Side-chain variants of a minibinder against a bacterial GIY-YIG domain-containing protein

A phenylalanine projects from a helix of the target, a bacterial GIY-YIG domain-containing protein, and forms a nonpolar patch with nearby leucines and a methionine. Lysines, arginines and a histidine border the patch. The binder is a 69-residue minibinder with two helices, the first of which lies along this surface. All structures and effects on binding described here are computational predictions, and none has been measured.

Target sequence: MTAMSMPSCDELSAIDDIYHSYNERRRSSRNVAGIRKDSDHHNVYVVYLRNPKKDGRAGYYVGMTGLSPERRFENHKNGVKAARVVKRCGERLVPKLYAHLNPMPYAKAKEMEVFLADSLRKRGYVVYGGH

Starting design: QEYEGLSPEERRRKELQEILEVNFDMYGFLVRLHRDVVETGGPQAELRLVEAKMAAFRAMIAELIEKLQ

A model of the two together, with the target as the first chain:
């Protein structure tokens, strides 16, 4: 495992090059989801889960809600339409992963929810929710 | 606890590094969405929305890089 160097300002400008590479790999199976301007009422959120598999490893829960992420997390912890893993193991929200995405139209929020969960899974975390 | 071989400060720094890498992944996805909107001739309102989110991601990435220096 090689330590990842932190992105510099130059690496920020190279992000568009990374996008071209992603597009070429996924061009033939691409789907385009519509976004309606007047429906920006949904939020994605990420909850840090403490040891959800009882193996000492962190996990995450990724969700989408019409509420604020804070209100939705509070509802989870209080057992209101709660995901059991969030009620049991949810420790905190991770706003640096999602706050800058919110709010979004429903269709966009669904896409980001799936992608965010997939990104965390690619990094080796157990991820609940995310679709 | 094997994952607790790091000090609290080292753990926080590692967490910030992971958050930064996920933000890169998501920015790449937004760039793809932007291209999709352009290629399909999507509405300008949708294009502006995606561009605003891309700008927010660039700002967050810059902030994370600064915190990790």

In the starting design, binder Met26 and Phe29 meet that phenylalanine, target Phe115, along with target Met112. Binder Ile19 and Val22 cover target Leu97, while binder Glu15 and Glu18 form salt bridges with target Arg92 and Arg123, respectively. From the second helix, binder Lys53 hydrogen bonds to the backbone of target Leu101 and Pro103. Each round edits the binder and compares the variant with the current lead, the best design up to that point.

In the first round, Val31→Tyr is predicted to make the binder bind the target less well. The valine, on the first helix, has no consistent partner on the target, and the tyrosine variant cannot be placed with confidence, so contacts do not explain the loss. The starting design remains the current lead.

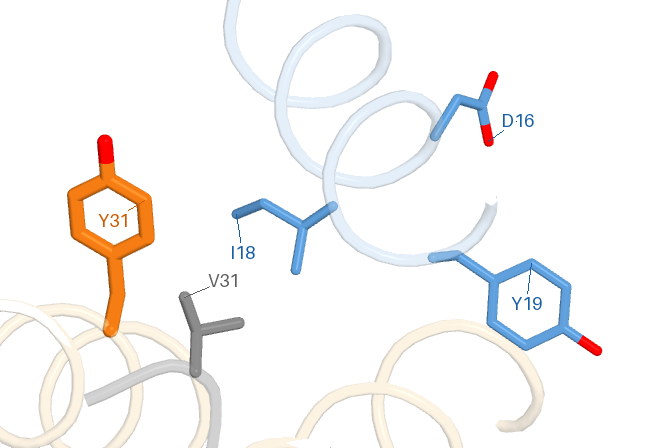
Val31→Tyr near target Asp16, Ile18 and Tyr19, with the old side chain in gray, the new one in orange and target residues in blue. Dashes in these pictures mark polar contacts in a single prediction; the text follows the consensus of the predictions, so the two can differ.

With Leu33→Trp in place, predicted binding rises sharply in the second round. The leucine, on the first helix, only grazes target Tyr19 and Lys108, whereas the tryptophan lies against target Met104, Pro105 and Lys108. Its broad indole ring probably covers nonpolar surface that leucine cannot reach. The binder shifts and its Glu63 loses a salt bridge with target Lys96, apparently an affordable cost. This variant becomes the current lead.

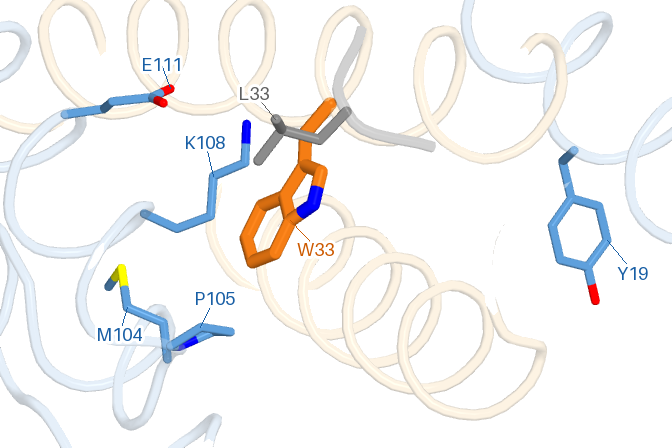
Leu33→Trp with target Tyr19, Met104, Pro105, Lys108 and Glu111.

The third round brings Met26→Thr, and modelled binding goes up. Both side chains reach from the first helix to target Leu101, Met112, Phe115 and Leu116. A plausible inference is that the shorter, less flexible threonine serves the same patch while letting the helix settle more comfortably. As the binder moves, its Leu68 meets target Met6 and its Glu21 loses a backbone hydrogen bond with target Arg123. Thr26 is carried forward alongside Trp33.

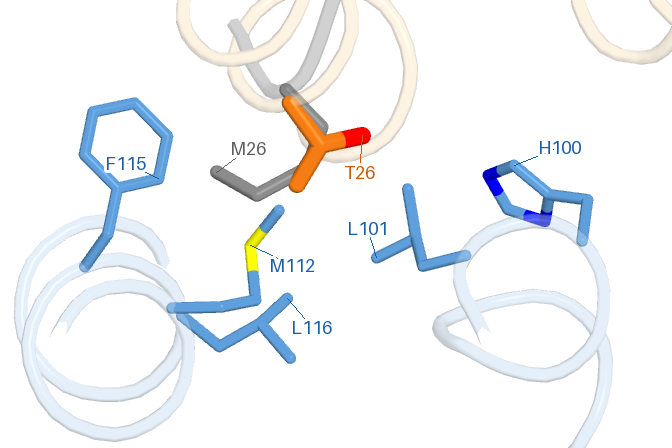
Met26→Thr among target Leu101, Met112, Phe115 and Leu116, with the old binder superimposed on the new pose.

Once Arg32→Glu is made in the fourth round, binding is expected to stay about level with the current lead. The arginine only brushes target Phe115 and the glutamate finds no lasting partner, which suggests that charge matters little at this first-helix position. Elsewhere, binder Arg13 gains a hydrogen bond to the backbone of target Pro7, while binder Asn23 loses one to target His100. The edit is not kept.

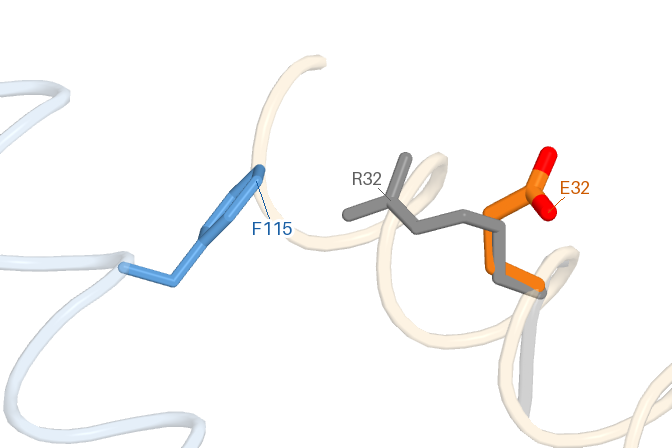
Arg32→Glu beside target Phe115.

The fifth round combines Leu16→Phe with Thr26→Phe, and the prediction is that they weaken binding greatly. Binder Phe16 reaches target Leu12, where the leucine had no regular contact. Binder Phe26 adds target Leu97 and His100 but gives up target Met112, and binder Lys53 no longer rests against target Leu101. An aromatic ring at position 26 may be too bulky for the centre of the interface, although the two edits cannot be judged separately. Both are dropped.

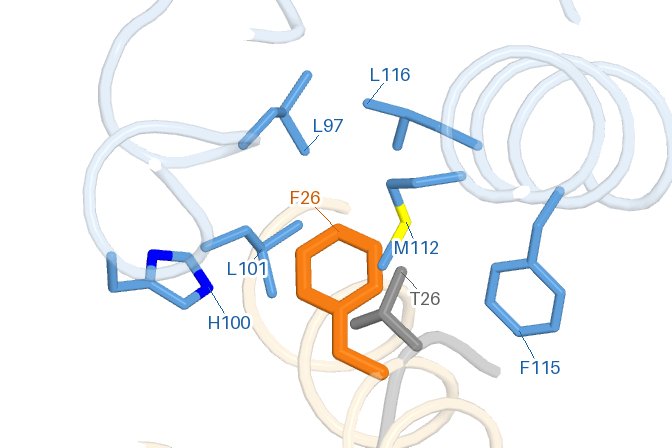
Thr26→Phe among target Leu97, His100, Leu101, Met112, Phe115 and Leu116.

For Arg11→Ser, in the sixth round, the computed change in binding is negligible. The arginine sits early in the first helix and just reaches target Tyr48, and the serine makes no persistent contact, so little seems to be at stake here. The binder shifts and its Asn23 loses the hydrogen bond to target His100. The current lead stands.

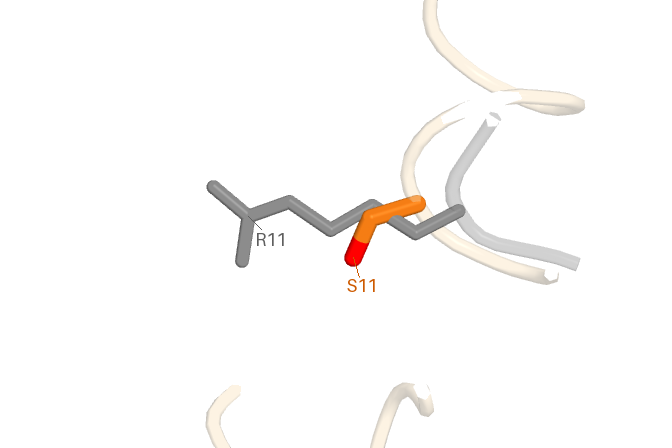
Arg11→Ser, with the old binder superimposed on the new pose and no target residue near enough to draw.

In the seventh round, Ile19→Phe and Thr26→Met are predicted to make the design a poorer binder. Binder Phe19 keeps target Leu97 but trades target Lys96 for Tyr60 and Val94. The restored methionine misses target Met112, and binder Asp25 comes away from target Phe115. The loss agrees with the earlier advantage of threonine over methionine, so it need not count against Phe19. Neither edit is retained.

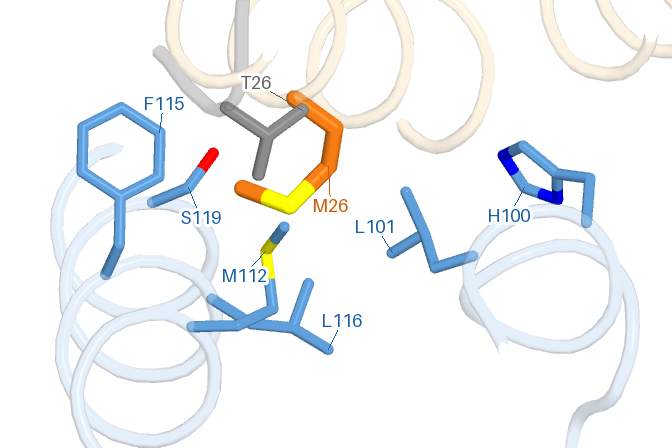
Thr26→Met with target His100, Leu101, Met112, Phe115, Leu116 and Ser119.

With Leu30→Ile in place for the eighth round, modelled binding stays roughly level. Either isomer leans from the first helix onto target Leu101, so the position of the branch appears unimportant. In the adjusted pose, binder Leu49 gains target Asp40 while binder Thr26 loses target Leu116. The current lead keeps its leucine.

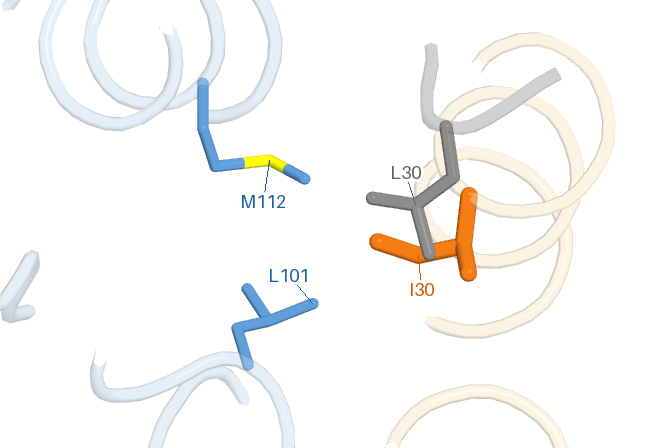
Leu30→Ile next to target Leu101 and Met112.

The ninth round pairs Ile19→Met with Phe29→Trp, and predicted binding hardly moves. Binder Met19 touches target Lys96 and Leu97 just as isoleucine does. Binder Trp29 retains the phenylalanine's contacts with target Glu111, Met112 and Phe115, extends to target Met104 and Lys108, and hydrogen bonds to Glu111. However, binder Thr26 parts from target Met112 and Phe115, so the gains of the larger ring may be cancelled next door. The pair is set aside.

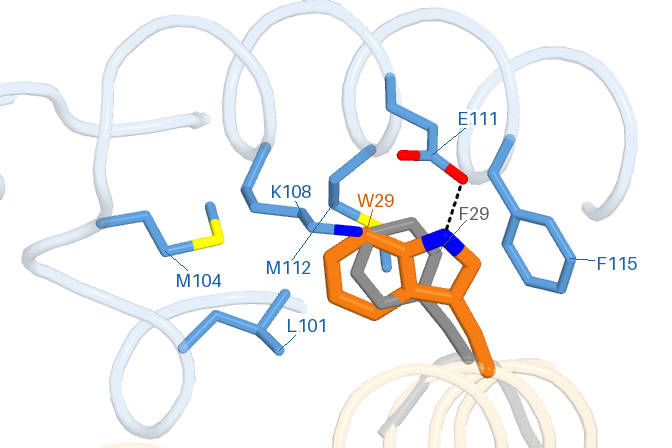
Phe29→Trp among target Met104, Lys108, Glu111, Met112 and Phe115, with the old binder superimposed on the new pose.

When Asn23→His and Asp25→Glu are considered in the tenth round, binding is expected to remain close to that of the current lead. Binder His23 forfeits the asparagine's hydrogen bonds to target His100 and the backbone of target Lys96, and only skims the surface. Binder Glu25 preserves the aspartate's hydrogen bond to target Ser119 and salt bridge with target Arg123. The bonds from position 23 thus seem dispensable in this combination. Neither edit is adopted.

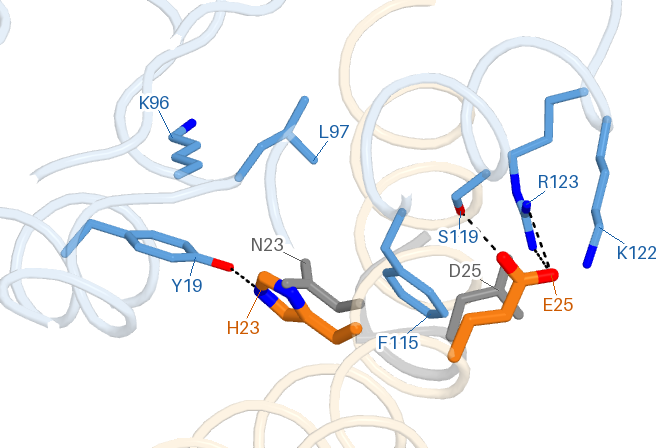
Asn23→His and Asp25→Glu with target Lys96, Leu97, Phe115, Ser119 and Arg123.

The expectation in the eleventh round is that Glu63→Trp leaves binding essentially unchanged. In the current lead this second-helix glutamate has no stable contact, while the tryptophan reaches target Met4, Met6 and Lys96. Binder Leu68 loses target Met6 and binder Leu49 loses target Pro105, so the ring may simply exchange one buried surface for another. Glu63 stays.

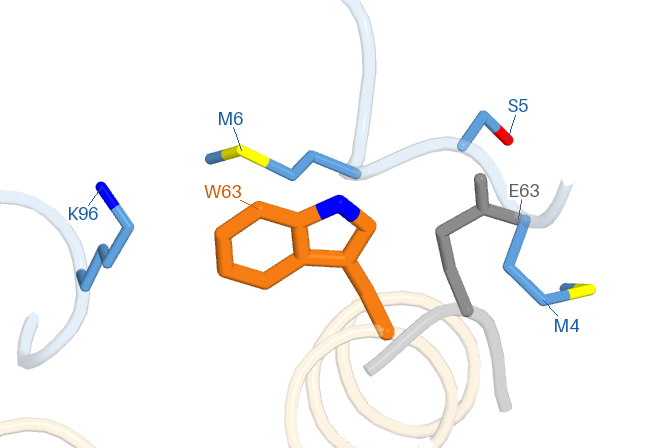
Glu63→Trp near target Met4, Ser5, Met6 and Lys96, with the old binder superimposed on the new pose.

For Glu9→Arg, the twelfth round predicts no appreciable change in binding. Neither side chain engages the target consistently from the start of the first helix, which probably explains why reversing the charge is tolerated. Binder Phe29 picks up target Lys108 without evident benefit, and the current lead is unchanged.

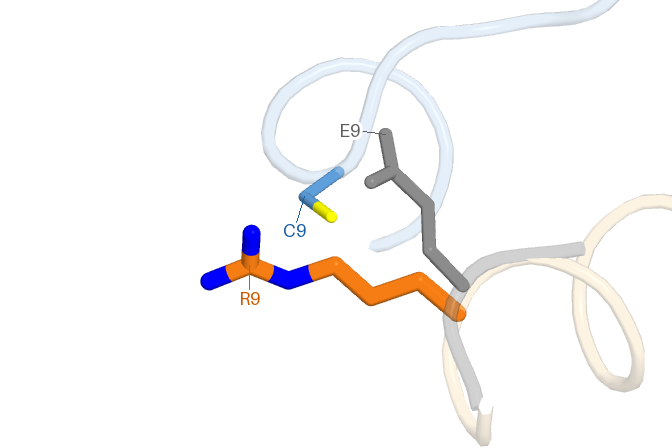
Glu9→Arg near target Cys9, with the old binder superimposed on the new pose.

In the thirteenth round, Gln69→Thr gives a design that is modelled to bind much as before. This is the binder's C-terminal residue, beyond the second helix, and although the pose shifts, neither glutamine nor threonine holds on to the target. The edit is not carried forward.

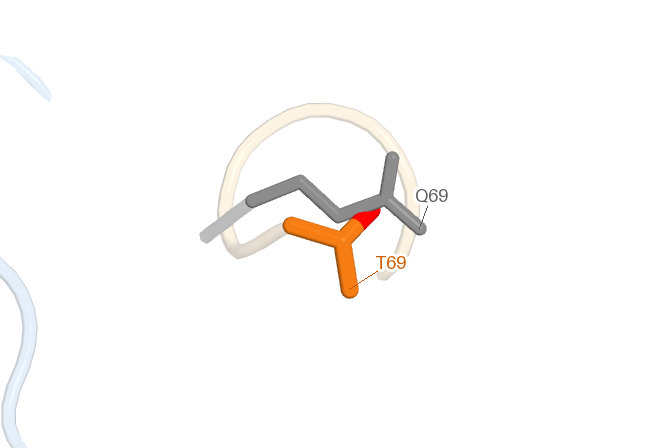
Gln69→Thr, with the old binder superimposed on the new pose and no target residue within drawing range.

With Ile19→Gln and Val22→Leu in place in the fourteenth round, computed binding holds about steady. Binder Gln19 gives up the isoleucine's contact with target Leu97 and scarcely reaches target Lys96, while binder Leu22 keeps the valine's contact with Leu97 and adds target Ser119. Binder Asn23 and Asp25 lose their hydrogen bonds to the target, but binder Tyr27, Arg35 and Val38 find new contacts. These changes may offset one another, and the current lead is retained.

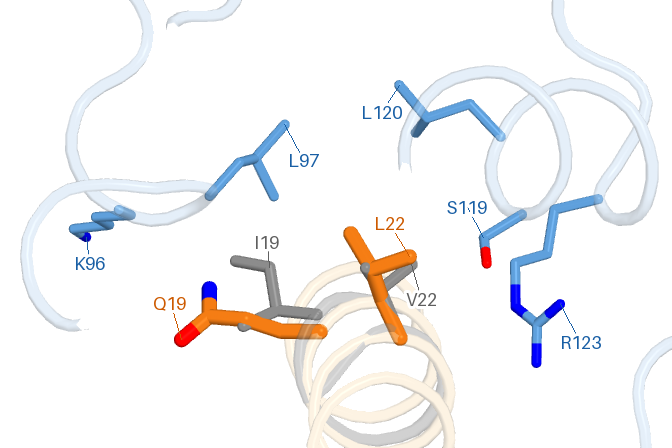
Ile19→Gln and Val22→Leu with target Lys96, Leu97 and Ser119, with the old binder superimposed on the new pose.

The fifteenth round brings Glu46→Gly, and predicted binding goes down. Neither residue has a regular partner on the target, so direct contacts offer no explanation. Glycine favors helices poorly and may loosen the second helix, where it sits. That would be consistent with the shifted pose, in which binder Leu68 leaves target Met6. The edit is discarded.

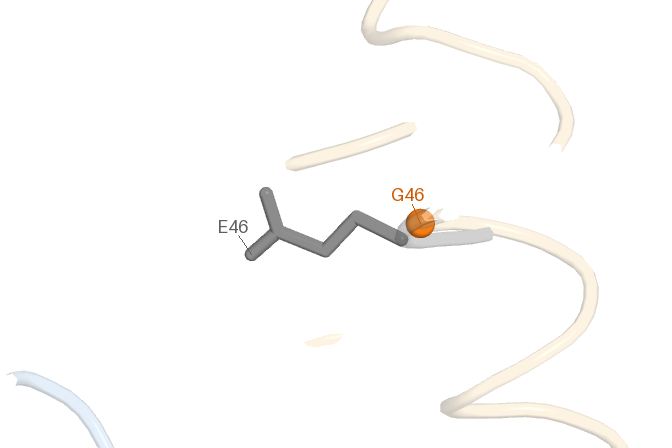
Glu46→Gly, with the old binder superimposed on the new pose and no target residue close enough to show.

Once Asp25→Glu and Phe57→Ser are combined in the sixteenth round, binding is expected to increase over the current lead. Binder Glu25 stays against target Phe115 but lacks the aspartate's bonds to target Ser119 and Arg123. On the second helix, binder Ser57 only grazes target His100, on which the phenylalanine rested. Binder Glu21 also exchanges its salt bridge with target Arg123 for plain packing. These changes are mostly losses and do not explain the gain, though removing a bulky ring might let the binder seat better. Neither edit is tested alone, and both are kept.

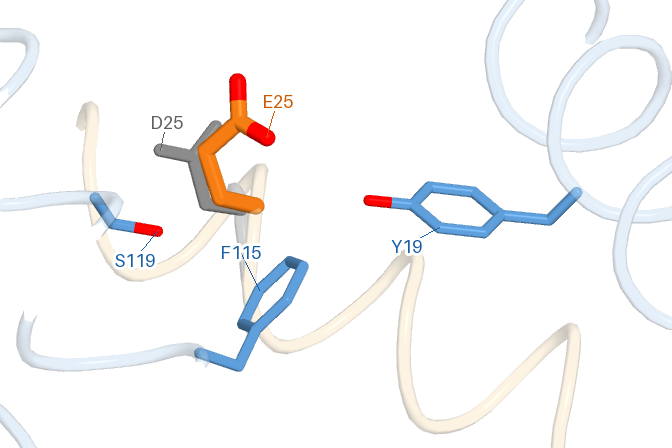
Asp25→Glu with target Tyr19, Phe115 and Ser119, with the old binder superimposed on the new pose.

The best design overall therefore carries Asp25→Glu, Met26→Thr, Leu33→Trp and Phe57→Ser. It is predicted to bind far better than the starting design, and its interface is modelled with confidence.

Final design: QEYEGLSPEERRRKELQEILEVNFETYGFLVRWHRDVVETGGPQAELRLVEAKMAASRAMIAELIEKLQ

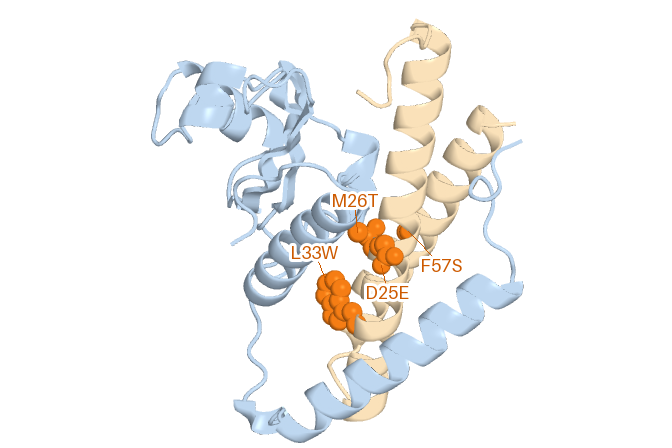
The whole final complex, with the target in pale blue, the binder in pale orange and side chains that differ from the start as orange spheres.

Against this target, the predictions favor a first helix whose side chains are sized to their places along the nonpolar patch. The clearest preferences are a large aromatic residue at binder position 33, against target Met104, Pro105 and Lys108, and a compact one such as threonine at position 26, facing target Leu101, Met112, Phe115 and Leu116. An aromatic ring at binder position 29 and aliphatic groups at 19, 22 and 30 complete this face, with some tolerance for substitution. Glutamate at 25 and serine at 57 are favored as a pair.

Around the patch, the best model uses binder Glu15, Glu18 and Glu63 to pair with target Arg92, Arg123 and Lys96, respectively, and binder Lys53 to hydrogen bond to the target backbone, although no round shows these to be essential. The substitutions tried at peripheral binder positions 9, 11, 32 and 69 offer no predicted gain. The predictions argue against tyrosine at 31, glycine within the second helix at 46, and long or bulky side chains at 26.